# Designing a minibinder against a short-chain dehydrogenase

The target is a short-chain dehydrogenase from Actinomycetes, a member of a large family of enzymes that use NAD(P) cofactors. The binder is a 91-residue minibinder.

Target sequence: MTSPNLRNRTVVIVGAGPGFGHTLALRAAAQGASVVVAARTASRVEEIADAVRRDDDVRRAGGTAIAAPVDATDPDSVRALRETVEGHTDAVHGLVYSAFAVPSMKPLARTDHAQISAGIDLSVLGALRTTQEFTPLLEAGVAGGARGDGSAAAARPATSSVVMMASAVIHHSRERYAGYKIAKTALVALGHSLATELGPRGIRVNTVAPGYIYGDTLKAYFESLATKYGGTVEDVYAHTAEKMDLRRLPDEAEIVDPVLFLLSDAASAVTGQTLTVDCGEFHT

Starting design: GRFEFDDDYFSFYNDPLIMILMFTFLYDEVEDLLADNPDLDEDELVERAMDRVREAIRRGRIDIDEEDVDDFLGEVEDILRFIVRYILERR

The two are predicted to dock like this:
């Protein structure tokens, strides 16, 4: 199976963390992309960028990485990020928005309204601020047209791509995380409207809704549960995975690969869509 | 086969999704501390991460009732010590 080719493309990742964001940066760069890793903690994003640059597959593919701090709730910070990126490139071809904050964990009857507002500000307005700031560079990515030698068809219009990271939580409802669900559901709606308005500019906008992601954080959590309840990690995993049609949890690469598809020319006709990647936990 | 938490663990955290989100938050805080201060040992990491949790509560970023704060911090410290050990063993 041949992965998408991202040669000569710049991909900006906002909200890059040590799990999904690190894996996305690594695999995009291993496909030849120039990756901008952006999140609040400068030293963490420098760590990720350094790891990506040292990777042998990245080096072979000619990929690169730079780090830049960003607070997506601060418009001046988002503008500073765009200015930093403009110092390195004339065009951006992909933008991934994946910022996360802990939501309120109270029933709605006891939830502070400010907690809901803060979740919306980061997840929805942060995505909007970031997309607004990067629209001129994303348009330049379309105008550049050259997608390296990996172009699938000479006759197809070039596109740039925006991917919003939502959550499978949009497909279910339970007590105590309504604010998280509200914010992620609203992000999907923003993605629809951005797809409508940016499509004429050659910019595709899609959303990925992961279920559980079996990375280091979830492994640590499962180990803590196994210890507490006297079982094994395999027992906790099997119990959790029982609800998935595939009877397993997706790993980080399995969430990243659909994002890379959406960033690539293989998805040239895909816009305004939400792709759930959860091993069949939900049917939508 | 159902996955359940002990009721005494967190009165607010008897749903696996809520616990995963909290674990993600705490894990990220520890990784941030290590990125800024790579030589911190286990006890130093736990102490500093606990300070960040206390600050998050004070600023309203962690929305928890005042009467539950002490119990919550006790459980968070246990989780943080586990997370710190997990991360340090894999560096």
């Amino acid at each position: 199976m041949t992965s998408p080719n991202l040669r000569n493309r710049t991909v900006v990742i906002v909200g890059a963390g040590p799990g999904f964001g690190h894996t996305l940066a690594l695999r995009a760069a291993a496909q030849g992309a120039s990756v901008v890793v952006a999140a609040r903690t400068a030293s963490r994003v420098e760590e990720i960028a350094d790891a990506v640059r040292r990777d042998d597959d990245v080096r072979r593919a000619g990929g690169t990485a730079i780090a830049a701090p960003v607070d997506a709730t601060d418009p001046d910070s988002v503008r500073a990020l765009r200015e930093t990126v403009e110092g390195h490139t004339d065009a951006v071809h992909g933008l991934v928005y994946s910022a996360f904050a802990v939501p309120s964990m109270k029933p709605l009857a006891r939830t502070d309204h400010a907690q809901i507002s803060a979740g919306i500000d980061l997840s929805v307005l942060g995505a909007l601020r970031t997309t607004q700031e990067f629209t001129p560079l994303l348009e330049a990515g379309v105008a550049g047209g050259a997608r390296g030698d990996g172009s699938a068809a000479a006759a197809r219009p070039a596109t740039s791509s925006v991917v919003m990271m939502a959550s499978a939580v949009i497909h279910h409802s339970r007590e105590r995380y309504a604010g998280y669900k509200i914010a992620k559901t609203a992000l999907v709606a923003l993605g629809h409207s951005l797809a409508t308005e940016l499509g004429p500019r050659g910019i595709r906008v899609n959303t990925v809704a992961p279920g559980y992601i079996y990375g280091d954080t979830l492994k640590a959590y499962f180990e803590s549960l196994a210890t507490k309840y006297g079982g094994t990690v395999e027992d906790v995993y099997a119990h959790t995975a029982e609800k998935m049609d595939l009877r397993r949890l997706p790993d980080e690469a399995e969430i990243v690969d659909p994002v890379l598809f959406l960033l690539s020319d293989a998805a040239s006709a895909v816009t305004g869509q939400t792709l759930t990647v959860d091993c069949g936990e939900f049917h939508t | 086969g159902r996955f359940e938490f002990d009721d005494d663990y967190f009165s607010f955290y008897n749903d696996p999704l809520i616990m995963i989100l909290m674990f993600t938050f705490l894990y990220d805080e520890v990784e941030d501390l290590l990125a800024d201060n790579p030589d911190l040992d286990e006890d130093e990491l736990v102490e500093r991460a606990m300070d960040r949790v206390r600050e998050a509560i004070r600023r309203g970023r962690i929305d928890i009732d005042e009467e539950d704060v002490d119990d919550f911090l006790g459980e968070v410290e246990d989780i943080l010590r586990f997370i710190v050990r997990y991360i340090l063993e894999r560096r």

In the starting model, the binder's first helix does most of the work. Its greasy face, including L17, I20, L21 and F23, lies against the target's V169, Y177, Y180, L218 and Y221. Further along the helix, D28 and D32 pair with the target's R44, and D36 hydrogen-bonds to its S43. A loop brings D63 and D65 to the target's K106 and R110, while F82 and Y86 on the last helix cover A220 and E223. Every structure and every outcome here is computed; nothing has been measured.

Each variant is compared with the template, meaning the best design so far. The template changes only when a variant ranks above it.

## 1. A35S, D36E and R61E

This variant carries the substitutions A35S, D36E and R61E, and its predicted binding is essentially unchanged, so the template stays as it is. Positions 35 and 36 sit late in the first helix. S35 gains hydrogen bonds to the target's S43, R44 and E47, where alanine offered only surface contact. E36 loses the bond D36 made to S43 and rests on T41 instead. In a loop, R61E removes a positive charge near the target's R40. The gain at 35 may be offset by the loss at 36.

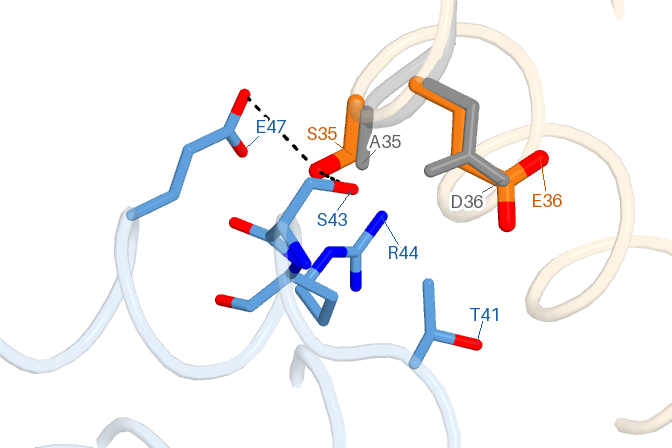
A35S and D36E near the target's T41, S43, R44 and E47, with old side chains in gray, new ones in orange and target residues in blue. Only one of the repeated predictions is pictured each time, with dashes for its possible hydrogen bonds; the text counts only contacts that most of the models share.

## 2. D6V, I20K and D63E

With D6V, I20K and D63E, the variant ranks lower than the template, which is kept. I20 sits mid-helix against the target's Y212, L218 and Y221; K20 keeps only L218. In the loop, E63 still pairs with K106 but now also lies close to the target's D112, a like charge. V6 trades Y229 for H239. A charged lysine probably suits the greasy patch poorly, though the three changes can't be separated.

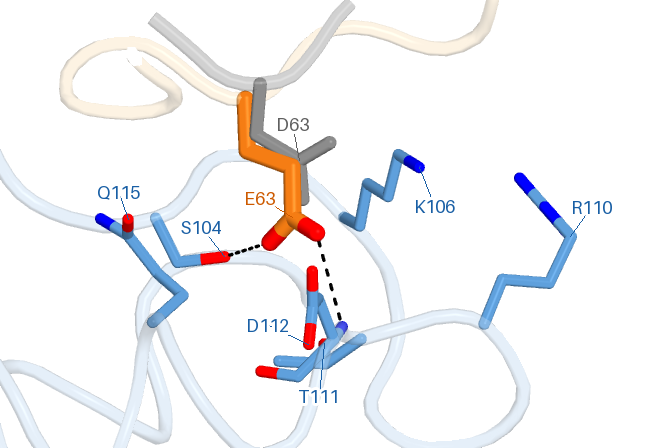
D63E beside the target's S104, K106, R110, T111, D112 and Q115.

## 3. D28N, A35S and R61E

Here D28N joins A35S and R61E, and the variant is predicted to bind better than the template. All three substitutions are carried forward. S35 again hydrogen-bonds to the target's S43 and R44, and E61 again removes the like charge near R40. N28 gives up D28's salt bridge with R44 and settles against P18, while the binder's E31, one turn along, picks up R44 instead. That handover may explain why losing the charge at 28 does no visible harm, but no variant isolates D28N.

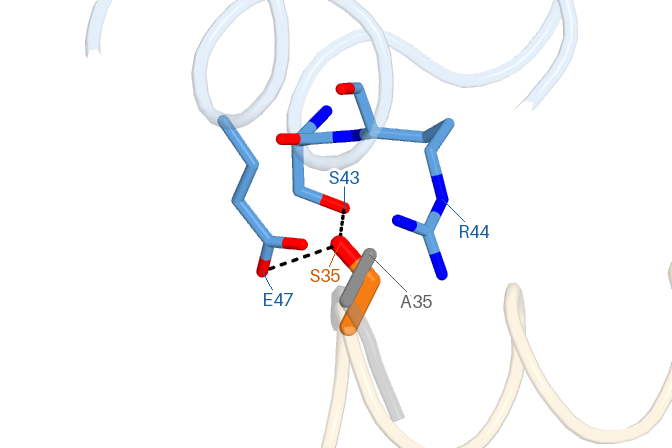
A35S beside the target's S43, R44 and E47.

## 4. D8S, F25K and D36E

D8S, F25K and D36E together are predicted to weaken binding, so the template stands. F25, on the first helix, touches the target's F100 and V102; K25 keeps only V102. E36 once more loses the hydrogen bond to S43 and leans on T41. Position 8 has no lasting contact before or after. Swapping an aromatic ring for a charge beside F100 is a likely cost, with the lost S43 bond a possible second one.

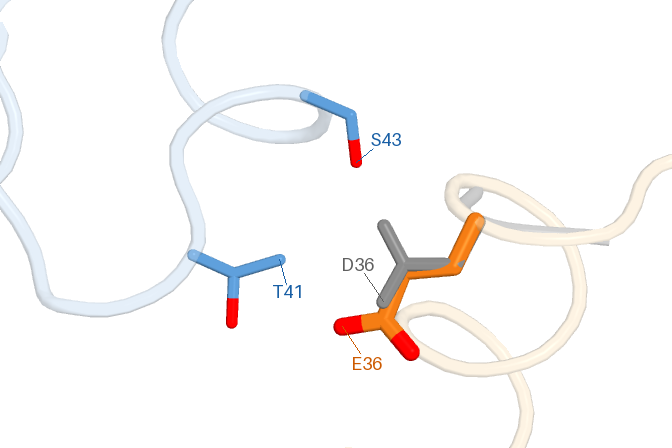
D36E beside the target's T41 and S43.

## 5. E4K, M19D and E47D

For the variant with E4K, M19D and E47D, predicted binding is improved, and all three substitutions join the template. The contacts say little about why. D19, on the first helix, still touches the target's Y221, as M19 did. Position 4, in the leading loop, goes from a glancing touch on Y229 to none, and the binder's own residue 47, on its second helix, meets the target in neither form. The cause is left open.

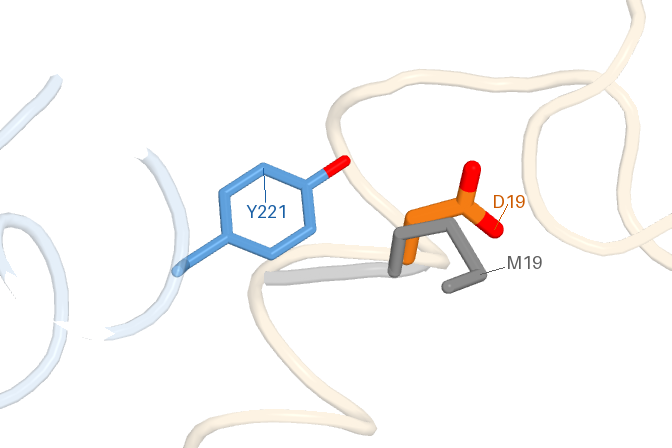
M19D beside the target's Y221.

## 6. Y9L, N28W and I64D

Combining Y9L, N28W and I64D leaves predicted binding about where it was, and the template is retained. L9, in the leading loop, drops Y229 but keeps L225 and adds the target's Y221 and S224. W28 gains F100 and a firmer hold on P18. D64 loses I64's contact with M105, and neighboring D63 shifts its salt bridges from K106 to R110 and R176. New greasy contacts at 9 and 28 may balance the loss at 64.

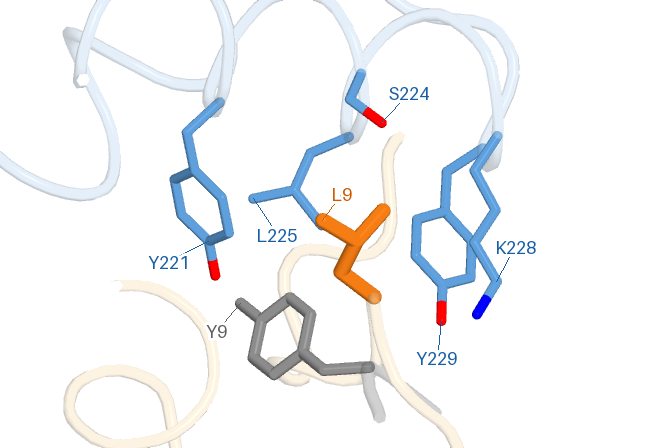
Y9L beside the target's Y221, S224, L225, K228 and Y229.

## 7. Y27F, D32S and D65E

The variant with Y27F, D32S and D65E falls below the template in predicted binding, and none of it is kept. On the first helix, F27 holds the same neighbors as Y27, the target's T217 and A220. S32 loses D32's hydrogen bond to T41 and only grazes it. In the loop, E65 keeps its salt bridge with R110 but not the one with K106. Weaker polar ties at 32 and 65 are the likelier causes.

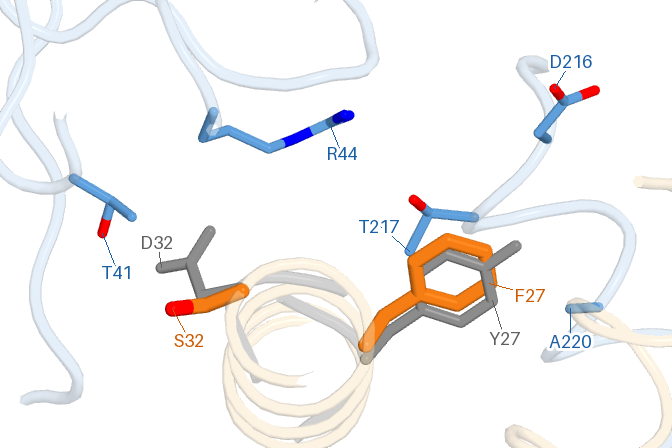
Y27F and D32S near the target's T41, R44, D216, T217 and A220.

## 8. P16L, D32T and F82Q

P16L, D32T and F82Q make a variant that ranks far lower than the template, which remains in place. L16, at the start of the first helix, actually gains contacts with the target's Y212, Y221 and T240. T32 loses the hydrogen bond to T41 and rests on R44. On the last helix, Q82 gives up F82's contact with E223 but hydrogen-bonds to S224. Losing the aromatic ring at 82 and the acid at 32 may both hurt; the shares are unknown.

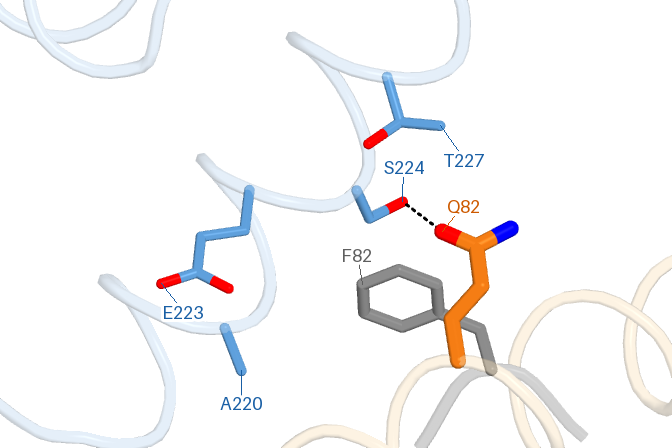
F82Q near the target's A220, E223, S224 and T227.

## 9. D63E, I64S and R90I

Next come D63E, I64S and R90I, with a large drop in predicted binding; the template holds. E63 gains hydrogen bonds to the target's S104 and Q115, but loses the salt bridge with K106 and again sits near the like-charged D112. S64 loses I64's contact with M105. Position 90, near the end of the last helix, has no lasting contact in either form. The charge mismatch at 63 is a plausible cause, though not an isolated one.

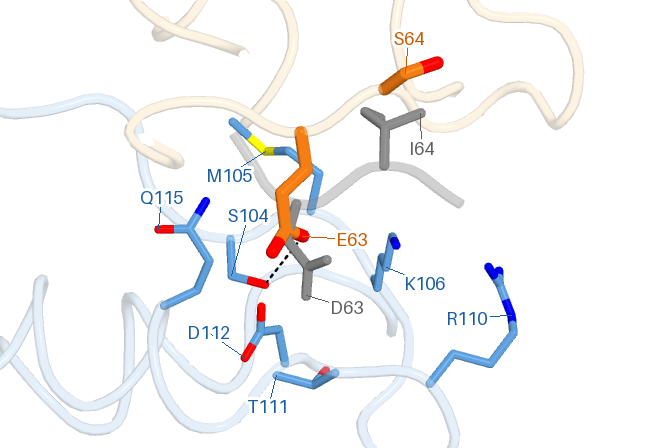
D63E and I64S near the target's S104, M105, K106, R110, T111, D112 and Q115.

## 10. F3I, L21E and F23T

A variant with F3I, L21E and F23T is predicted to bind far more weakly, and the template is unchanged. I3, in the leading loop, keeps the target's G231 and D235 but loses Y229 and V236. On the first helix, E21 stays against F100, P103 and Y180 and adds a hydrogen bond to Y177, while T23 keeps Y221 but loses A220 and S224. A charge among greasy residues at 21 and a smaller, more polar side chain at 23 probably both cost something.

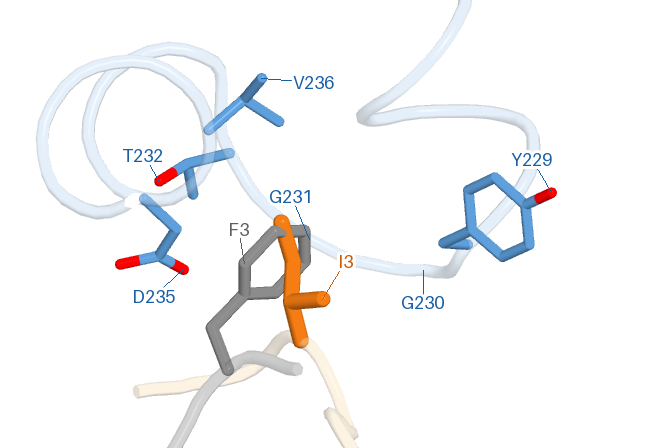
F3I near the target's Y229, G230, G231, T232, D235 and V236.

## 11. D6G, I20W and D65Y

Through D6G, I20W and D65Y, predicted binding stays roughly level, so the template does too. W20 keeps I20's contacts with the target's Y212, L218 and Y221, and adds I213 and a hydrogen bond to T217. Y65 still touches K106 and R110 but can't form D65's salt bridges. Position 6 has no lasting contact either way. The larger aromatic at 20 may make up for the charge lost at 65.

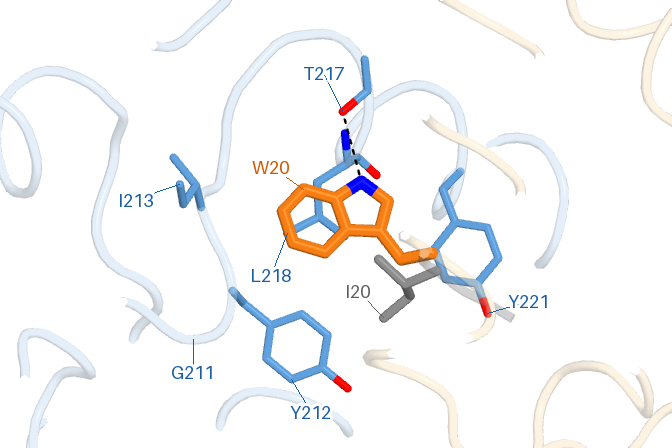
I20W near the target's G211, Y212, I213, T217, L218 and Y221.

## 12. Y9F, D15T and Y27N

Y9F, D15T and Y27N give a variant that ranks below the template, and nothing is carried forward. T15, in the loop before the first helix, loses D15's salt bridge with the target's R174 and its contact with Y177. F9 drops L225 and Y229. N27 loses A220 and only grazes T217 and P18. The missing negative charge opposite R174 is one likely cost, and the lost aromatic ring at 27 another.

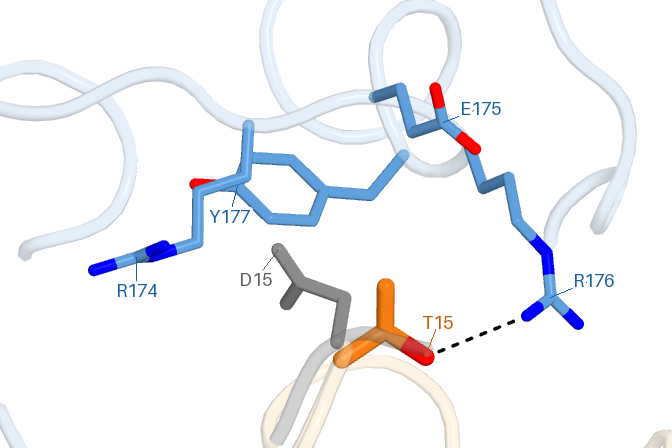
D15T near the target's R174, E175, R176 and Y177.

## 13. F3L, Y9M and D32E

The substitutions F3L, Y9M and D32E leave predicted binding much as before, and the template stays. E32 keeps both the negative charge and the hydrogen bond to the target's T41. M9 swaps Y229 for Y221 and S224 while holding L225. L3 loses nearly everything F3 touched, with only a faint contact to H239 left. The preserved acid at 32 may help this variant hold its rank.

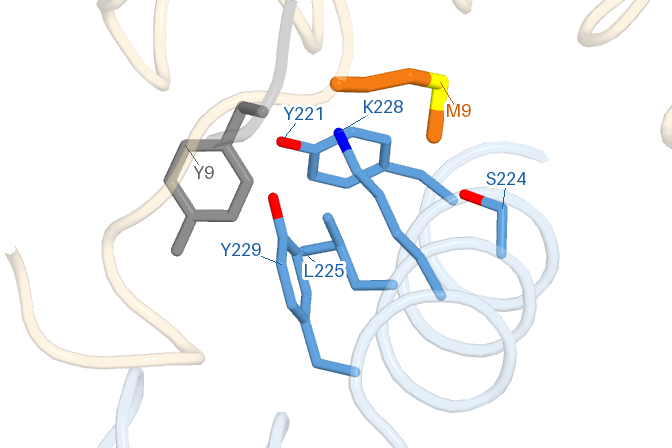
Y9M near the target's Y221, S224, L225, K228 and Y229.

## 14. L17V, E31K and S35T

In the variant with L17V, E31K and S35T, predicted binding is again about the same, and the template is kept. V17, still greasy, keeps L17's contacts with the target's V169 and Y177. T35 holds its hydrogen bond to E47 but loses those to S43 and R44. K31 gives up the salt bridge with R44, as expected when two positive charges face each other. The contacts don't show why that loss goes unpunished.

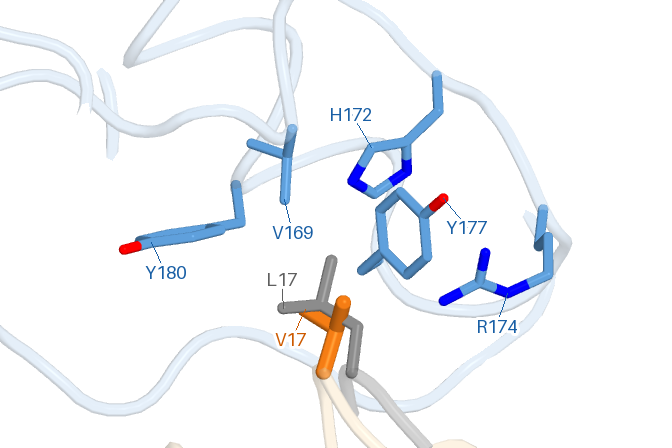
L17V near the target's V169, H172, R174, Y177 and Y180.

## The best design

The best design is the template that has stood since variant 5. It carries E4K, M19D, D28N, A35S, E47D and R61E, and it ranks far above the starting design in predicted binding.

Final design: GRFKFDDDYFSFYNDPLIDILMFTFLYNEVEDLLSDNPDLDEDELVDRAMDRVREAIRRGEIDIDEEDVDDFLGEVEDILRFIVRYILERR

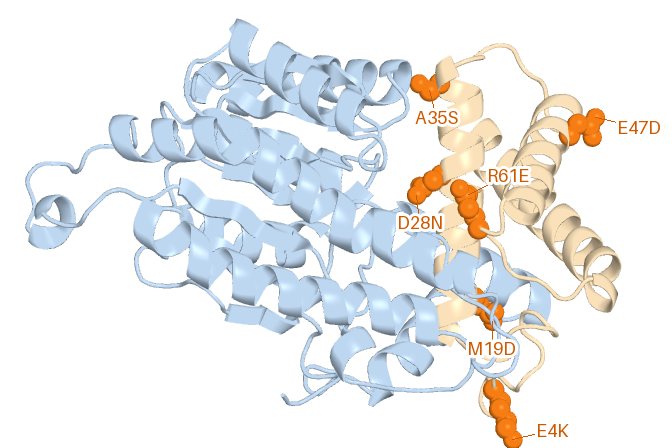
The whole final complex, with the target in pale blue, the binder in pale orange and the side chains that differ from the start as orange spheres.

## What this target wants from a binder

The predictions favor a first helix with a greasy face. Binder positions 17, 20, 21 and 23 meet the target's V169, Y177, F100, Y180 and Y221. Valine at 17 and tryptophan at 20 keep predicted binding level, while variants with lysine at 20, glutamate at 21 or threonine at 23 all rank lower. Aromatic rings at 25, 27 and 82 also look worth keeping, though each was only changed alongside other residues.

Around that core, the target offers positive charges, and acids suit them: D15 faces R174, and D63 faces K106. Aspartate looks safer than glutamate at 63, where the longer side chain comes near the target's D112. At 32, an acid reaches T41, and both variants without one rank lower. At 35, a small hydroxyl side chain fits well beside S43, R44 and E47.

Some positions are forgiving. Position 9 accepts leucine or methionine, and single losses at 3, 31, 64 or 65 can be absorbed in some combinations. What to avoid is a charge placed in the greasy patch, or a lost acid opposite the target's R174 or K106. Because the substitutions came in groups, these remain leanings rather than proven rules.